Target, an ArsR family transcriptional regulator from a Candidatus Woesearchaeota archaeon: MSKISEEKITKIKEEILSVLYEKSPKALFTKNIADLVIRDITFTQKLLLELEKKNLVSQVSKNSKGQDYLARKRWKLNPKVYSTYQKLV

Starting nanobody, numbered sequentially along the chain: QVQLQESGGGLVEAGGSLRLSCLGSGLTSRLKAMGWFRQAPGKEREFVASIRFSDGRTNYADSVKGRFTISRDNAKNTVYLQMSSLKPEDTAVYYCAGVASILNIVWGQGTQVTVSS

Structure prediction before any mutation:
């Protein structure tokens, strides 16, 4: 069982977004993101879903068969978030 | 939390000048940069200008280079946009934006600028 404070969750979310910014516009599989931020895939997917609800990231379409595999979903930074951040910093 | 408040918008004749202000309040020490975007009716929001706090580096959209100047007053946590040689196509709602992190980009409410021909 893992108990993670809100502060640590925020830092992990920032790490996820930083990875996606660095790789933008390339989409990454959930497992690749989890490896880069050194977290388990299920926890990483949970945070990605939370970030998607805030419109910070987007899922890229699954294969032509429409299968929903959490481990096989690809994620990218929202292009407007990317461009806004890039132009300000 | 950081909050941003724009002021200084209004009606101005073509060729005229106007200065917009953006006041930051709250946890402003965490801001890394501030800037301006604008949105004309029926168009998408577009970048105008930005200033990075660490070194003062500025960036401008091509459409405003040479006419607009962004500056910062550290003592008041305020960023200014000096607009000169205004054209009707500069008519838009101008939004101030600030960034503390990629997770935390904040926006002001917007101020209307209308340039009459």
């Amino acid at each position: 069982m893992s108990k993670i404070s809100e502060e640590k969750i925020t830092k992990i979310k920032e790490e996820i977004l930083s990875v996606l910014y660095e790789k933008s516009p390339k989409a990454l599989f959930t497992k690749n993101i989890a490896d880069l931020v050194i977290r388990d895939i299920t926890f990483t997917q949970k945070l990605l879903l939370e970030l998607e609800k805030k419109n910070l990231v987007s899922q890229v379409s699954k294969n032509s068969k429409g299968q929903d595999y959490l481990a096989r979903k690809r994620w990218k930074l929202n292009p407007k978030v990317y461009s806004t951040y890039q132009k300000l910093v | 939390q950081v909050q941003l408040q724009e002021s200084g918008g209004g009606l101005v004749e073509a060729g005229g000048s106007l200065r917009l202000s953006c006041l930051g309040s709250g946890l402003t020490s965490r801001l890394k940069a501030m800037g301006w975007f604008r949105q004309a009716p029926g168009k998408e929001r577009e970048f105008v200008a930005s200033i990075r706090f660490s070194d003062g580096r500025t960036n401008y959209a091509d459409s405003v280079k040479g006419r607009f100047t962004i500056s910062r007053d550290n003592a008041k946590n305020t960023v200014y946009l000096q607009m000169s040689s205004l054209k009707p196509e500069d008519t838009a709602v101008y939004y101030c934006a600030g960034v503390a992190s990629i997770l935390n980009i904040v926006w002001g409410q917007g101020t209307q600028v209308t340039v009459s021909s």

Every structure and every effect on binding described here is a computed prediction, not a measurement.

Trial 1. In the binder's CDR3, Val99 rests against target Tyr85 and Leu88, and Ile102 against target Leu17, Tyr21, Leu77 and Tyr85. Can Val99→Trp with Ile102→Leu be regarded as beneficial for engaging the target?

Result: No, the pair is predicted to be highly detrimental, and the starting design remains the parent. No reliable binding pose emerges. Tryptophan may be too large for position 99, though neither substitution is tested alone.

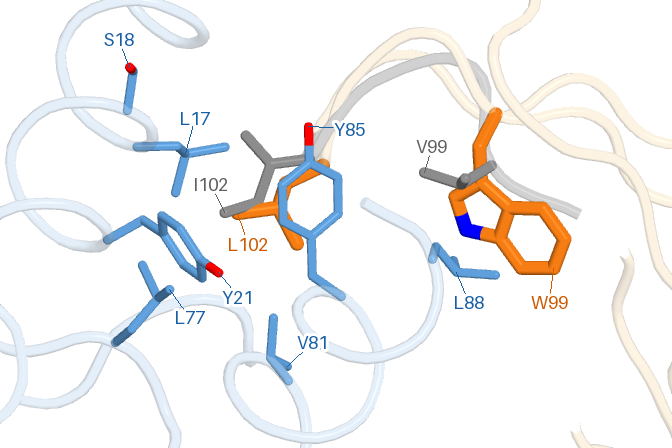
Val99→Trp and Ile102→Leu near target Leu17, Tyr21, Tyr85 and Leu88, with old side chains gray, new ones orange and target residues blue. In every panel, a dashed line is a polar contact in that particular model; the discussion ignores those that don't recur across predictions.

Trial 2. Binder Lys32, in CDR1, grazes target Tyr85, while binder Ile102 occupies the hydrophobic patch around target Leu17 and Tyr21. Is binding lost with Lys32→Trp and Ile102→Met?

Result: No, predicted binding is preserved, and the parent stays. Trp32 remains peripheral. Met102 keeps target Leu17, Tyr21 and Tyr85 and adds Glu14 and Ser18, while binder Leu103 takes over target Leu77. The patch seems to accept another long hydrophobic side chain.

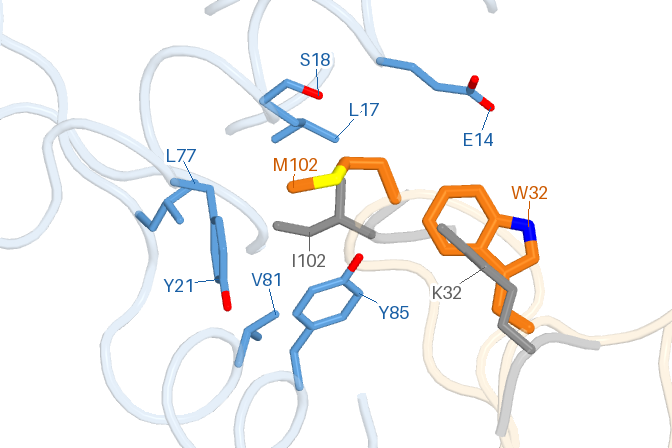
Lys32→Trp and Ile102→Met with target Leu17, Tyr21 and Tyr85.

Trial 3. Binder Met34, in CDR1, skims target Leu88. In CDR3, Leu103 meets target Glu14 and Leu17, and Asn104 has no stable contact. Does the variant with Met34→Glu, Leu103→Glu and Asn104→Gln outperform the parent at binding?

Result: No, they are predicted to perform alike, so the parent is kept. Glu103 touches target Leu17 and Leu56 and forms a salt bridge with target Lys54, while the other two positions stay marginal. Losses elsewhere, including binder Ser101's hydrogen bond to target Glu14, may offset the gain.

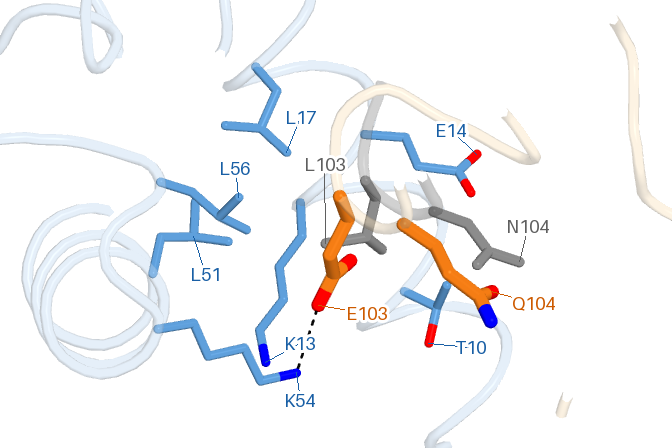
Leu103→Glu and Asn104→Gln with target Leu17, Lys54 and Leu56.

Trial 4. Binder Ser101, in CDR3, lies against target Glu14 and hydrogen-bonds to it. Can Ser101→Asp be regarded as beneficial for engagement?

Result: No, it is predicted to be detrimental and is dropped. Asp101 still touches target Glu14, but two negative charges now sit together where the hydrogen bond was. Their repulsion probably explains the decline.

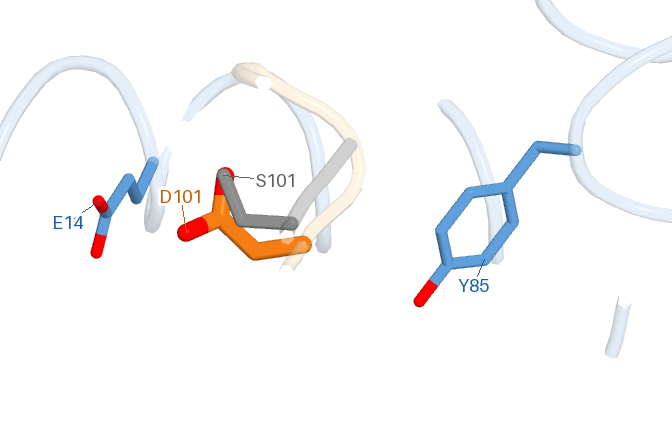
Ser101→Asp with target Glu14 and Tyr85.

Trial 5. In CDR3, Ala97 touches target Leu88, and Val99 touches target Tyr85 and Leu88. Is binding lost with Ala97→Phe and Val99→Phe?

Result: Yes, predicted binding declines sharply, and the parent stands. Both rings reach target Leu88, and Phe99 trades target Tyr85 for Val89. Binder Phe37 and Ser50 both lose target Leu88, suggesting that the added bulk pushes it out of its seat.

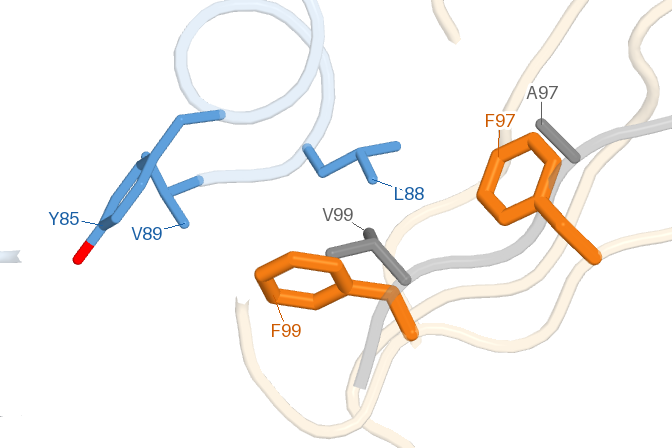
Ala97→Phe and Val99→Phe with target Tyr85, Leu88 and Val89.

Trial 6. Binder Ser50, in CDR2, hydrogen-bonds to the backbone of target Lys87 and touches the adjacent Leu88. In CDR3, Leu103 meets target Glu14 and Leu17, and Ile105 meets target Thr84 and Tyr85. Does the variant with Ser50→Tyr, Leu103→Asn and Ile105→Met outperform the parent?

Result: No, it is predicted to underperform by far and is discarded. Without a dependable pose, contacts cannot explain why. A rigid ring at position 50 might crowd the target, but any of the substitutions could contribute.

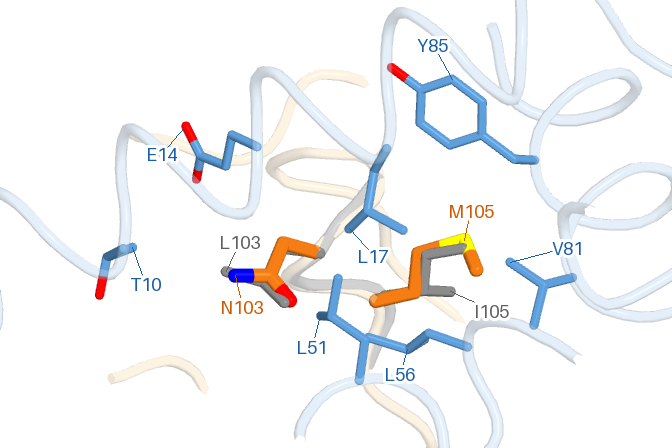
Leu103→Asn and Ile105→Met with target Glu14, Leu17 and Tyr85.

Trial 7. Binder Gly35, in CDR1, just reaches target Leu88, binder Ser101 bonds to target Glu14, and binder Ile102 fills the hydrophobic patch. Can Gly35→Thr, Ser101→Arg and Ile102→Leu together be regarded as beneficial?

Result: No, they are predicted to be strongly detrimental, and none is kept. The binder cannot be placed with confidence, leaving the cause open. Arginine could in principle pair with target Glu14, but there may be too little room at binder position 35 or 101.

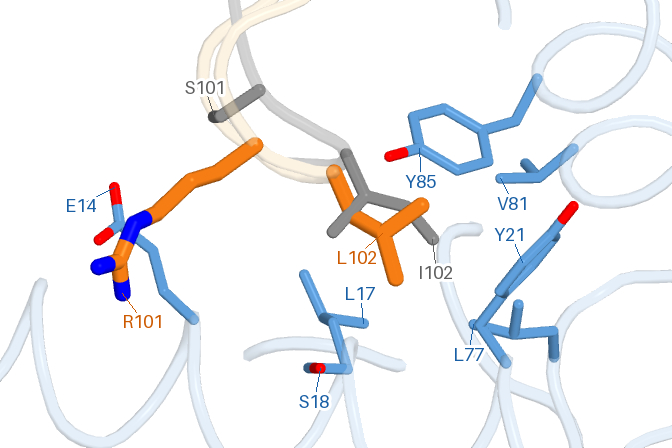
Ser101→Arg and Ile102→Leu with target Glu14, Leu17 and Tyr21.

Trial 8. In CDR2, Ser50 and Arg52 hydrogen-bond to the backbones of target Lys87 and Val89 respectively, and Ser50 also touches target Leu88. Is binding lost with Ser50→Arg and Arg52→Val?

Result: No, predicted binding improves, and this variant becomes the parent. Arg50 leans on target Leu88, and Val52 only brushes target Leu88 and Val89. Both hydrogen bonds disappear, so the contacts do not explain the gain. Possibly a positive charge is better placed at position 50, near the target's C-terminal end.

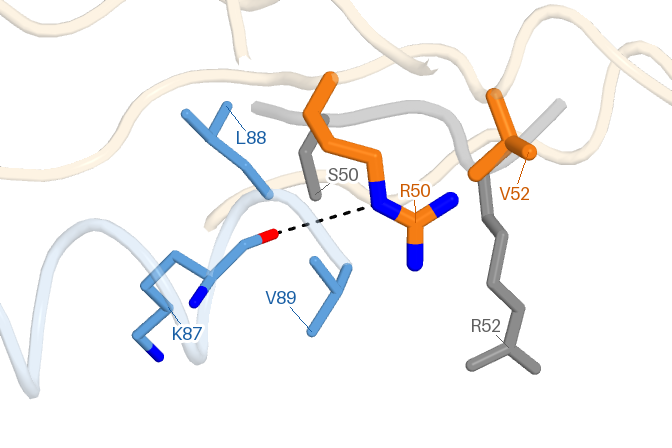
Ser50→Arg and Arg52→Val with target Lys87, Leu88 and Val89.

Trial 9. In the new parent, Ser101 still bonds to target Glu14, and Leu103 still meets target Glu14 and Leu17. Does the variant with Ser101→Glu and Leu103→Phe outperform it at binding?

Result: No, it underperforms greatly in the prediction and is set aside. Glu101 has no lasting contact, perhaps because target Glu14 repels it. Phe103 moves onto target Leu17, Ser18, Tyr21, Leu77 and Tyr85, while binder Ile102 loses target Leu17 and Tyr21. The ring appears to compete with its neighbor for the same patch.

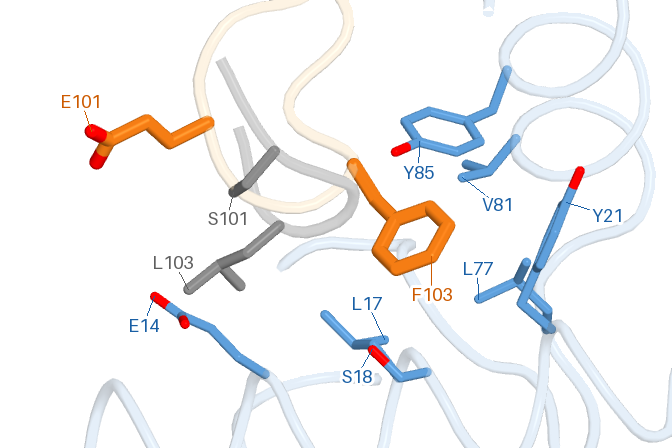
Ser101→Glu and Leu103→Phe with target Glu14, Leu17, Tyr21 and Tyr85.

Trial 10. Target Glu14 bonds to binder Ser101 and grazes binder Asn104, while binder Leu103 touches both it and target Leu17. Can Ser101→Gly, Leu103→Phe and Asn104→Ser be regarded as beneficial?

Result: No, the computed effect is severely detrimental, and the parent is unchanged. Gly101 makes only faint contact and Ser104 none that lasts. Phe103 again takes the hydrophobic patch, and binder Ile102 loses target Leu17, Tyr21 and Tyr85. Since this recurs without an acid at position 101, phenylalanine is the likeliest cause, though it is never isolated.

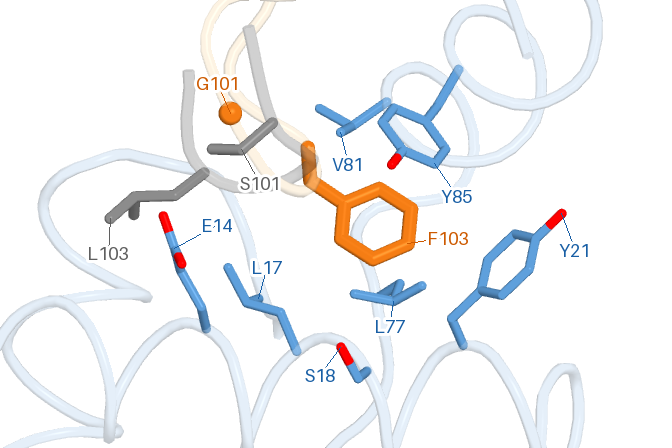
Ser101→Gly and Leu103→Phe with target Glu14, Leu17, Tyr21 and Tyr85.

Trial 11. Binder Ile102 spans target Leu17, Tyr21, Leu77 and Tyr85. Is binding lost with Ile102→Val?

Result: Yes, predicted binding declines steeply, so isoleucine stays. Valine is only one carbon smaller, yet it retains just target Leu17. This position apparently needs enough length to reach the tyrosines, as well as hydrophobic character.

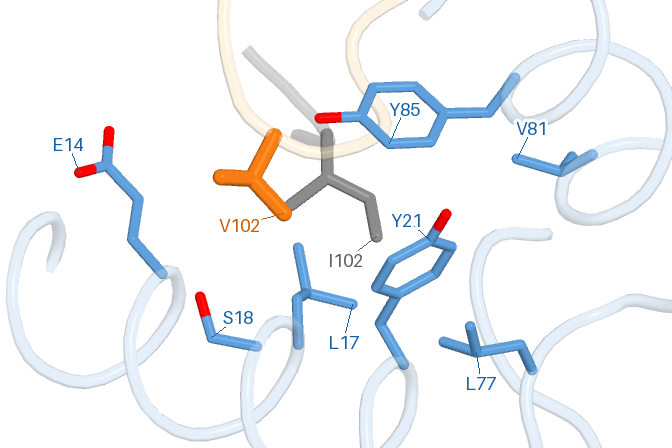
Ile102→Val with target Leu17, Tyr21, Leu77 and Tyr85.

Trial 12. Binder Ala33, in CDR1, lightly touches target Leu88, and binder Leu103 lies against target Glu14 and Leu17. Does the variant with Ala33→Arg and Leu103→Ser outperform the parent?

Result: No, it is predicted to underperform and is not carried forward. Arg33 reaches target Val89, and Ser103 hydrogen-bonds to target Glu14 but leaves Leu17. The new bond may not repay the lost packing, although the arginine could also be costly.

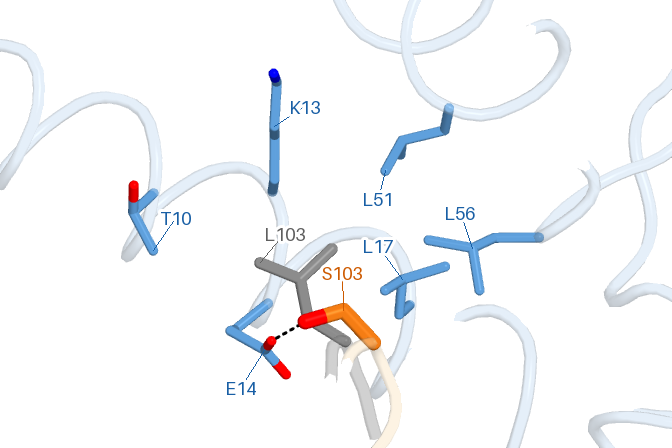
Leu103→Ser with target Glu14 and Leu17.

Trial 13. Binder Arg50 rests on target Leu88, and binder Asn104 skims target Glu14. Can Arg50→Gln with Asn104→Pro be regarded as beneficial for engagement?

Result: No, the pair is predicted to be very detrimental, and the parent remains. There is no trustworthy pose to interpret. Proline may distort CDR3 by restricting its backbone, or the loss of arginine's charge and reach may matter.

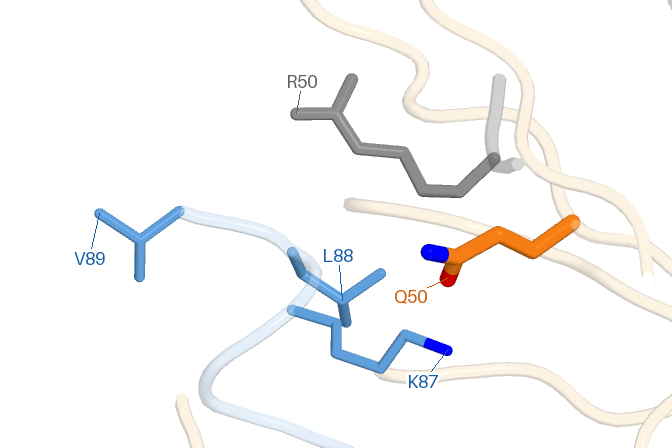
Arg50→Gln with target Lys87, Leu88 and Val89.

Trial 14. On the binder, Ala33 grazes target Leu88, Val99 meets target Tyr85 and Leu88, and Ile102 covers the hydrophobic patch. Is binding lost with Ala33→Gly, Val99→Ala and Ile102→Leu?

Result: No, binding is predicted to improve, and all three pass into the parent. Gly33 and Ala99 keep their predecessors' contacts. Leu102 holds target Leu17, Tyr21 and Tyr85 without Leu77, and binder Lys32 gains target Val89. Smaller residues at 33 and 99 may let the target's end settle more comfortably, though no single substitution can be credited. Leu102 also appears in trials 1 and 7, so those setbacks probably owe more to its companions.

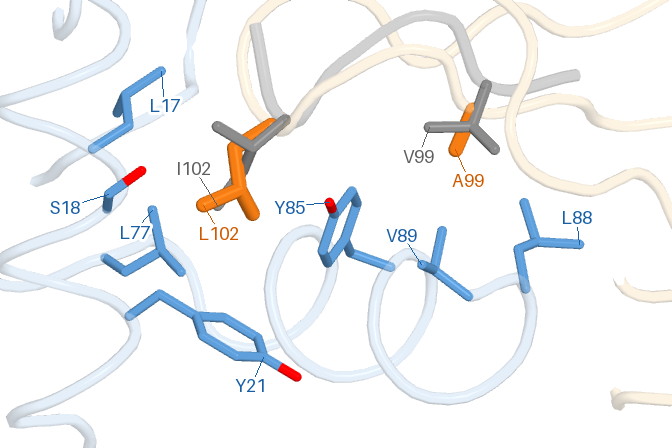
Val99→Ala and Ile102→Leu with target Leu17, Tyr21, Tyr85 and Leu88.

Trial 15. Binder Leu103 sets a nonpolar side chain against target Glu14 and Leu17. Does the Leu103→Gln variant outperform the parent at binding?

Result: Yes, it is predicted to outperform, and it becomes the parent. Gln103 lies against target Lys13, Leu17 and Leu56 and hydrogen-bonds to the backbone of target Thr10. Its side chain and backbone both bond to target Glu14, as does the backbone of binder Leu102. Glutamine probably suits this partly polar site because it adds hydrogen bonds while remaining long enough to pack, unlike serine.

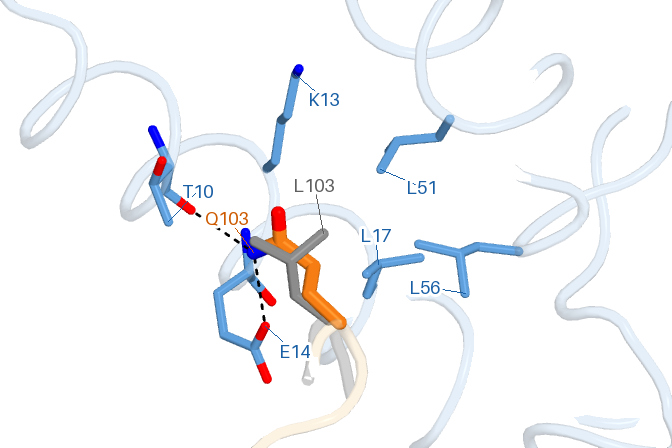
Leu103→Gln with target Thr10, Lys13, Glu14, Leu17 and Leu56.

Trial 16. Binder Met34 makes only glancing contact with target Leu88. Can Met34→Ala be regarded as beneficial for engagement?

Result: No, it is predicted to be inconsequential, and methionine stays. Ala34 is just as peripheral, suggesting that this side chain contributes little to the interface.

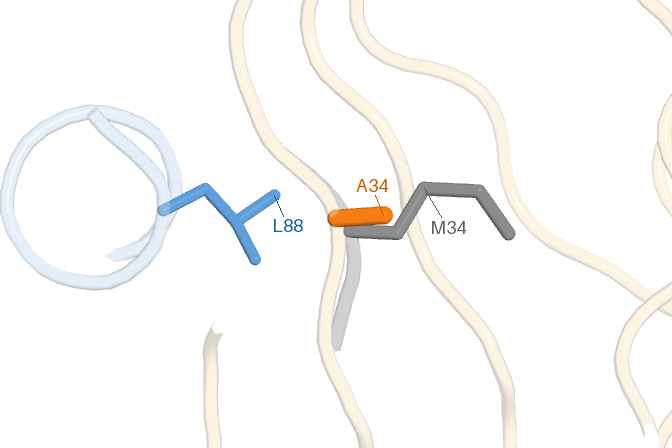
Met34→Ala with target Leu88.

The best design overall comes from trial 15 and carries Ala33→Gly, Ser50→Arg, Arg52→Val, Val99→Ala, Ile102→Leu and Leu103→Gln. Its interface is modelled with confidence, and its predicted binding is far better than the starting design's.

Final sequence: QVQLQESGGGLVEAGGSLRLSCLGSGLTSRLKGMGWFRQAPGKEREFVARIVFSDGRTNYADSVKGRFTISRDNAKNTVYLQMSSLKPEDTAVYYCAGAASLQNIVWGQGTQVTVSS

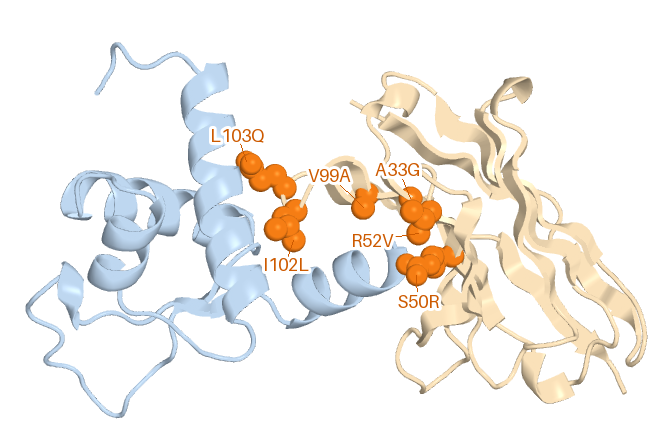
The final complex, with the target pale blue, the binder pale orange and side chains that differ from the start as orange spheres.

What does this target want from a binder? The predictions favor a CDR3 that places a sufficiently long hydrophobic side chain at position 102, such as leucine, isoleucine or methionine, against target Leu17, Tyr21 and Tyr85. At 103 they favor glutamine, which combines packing with hydrogen bonds to target Thr10 and Glu14.

Along the target's C-terminal stretch, they favor a small side chain at binder position 99 against target Tyr85 and Leu88. They also favor binder Arg50, introduced together with Val52, and in the final model this arginine bonds to the backbone of target Lys87. Binder Ile105 and the framework aromatics Phe37, Phe47 and Trp107 supply the surrounding hydrophobic surface, while binder Lys32 touches target Val89.

The predictions argue against shortening position 102 to valine or placing an acid at 101 beside target Glu14. On the less direct evidence of combined substitutions, they also disfavor aromatic bulk at 97 and 99, phenylalanine or a short polar side chain at 103, and proline at 104.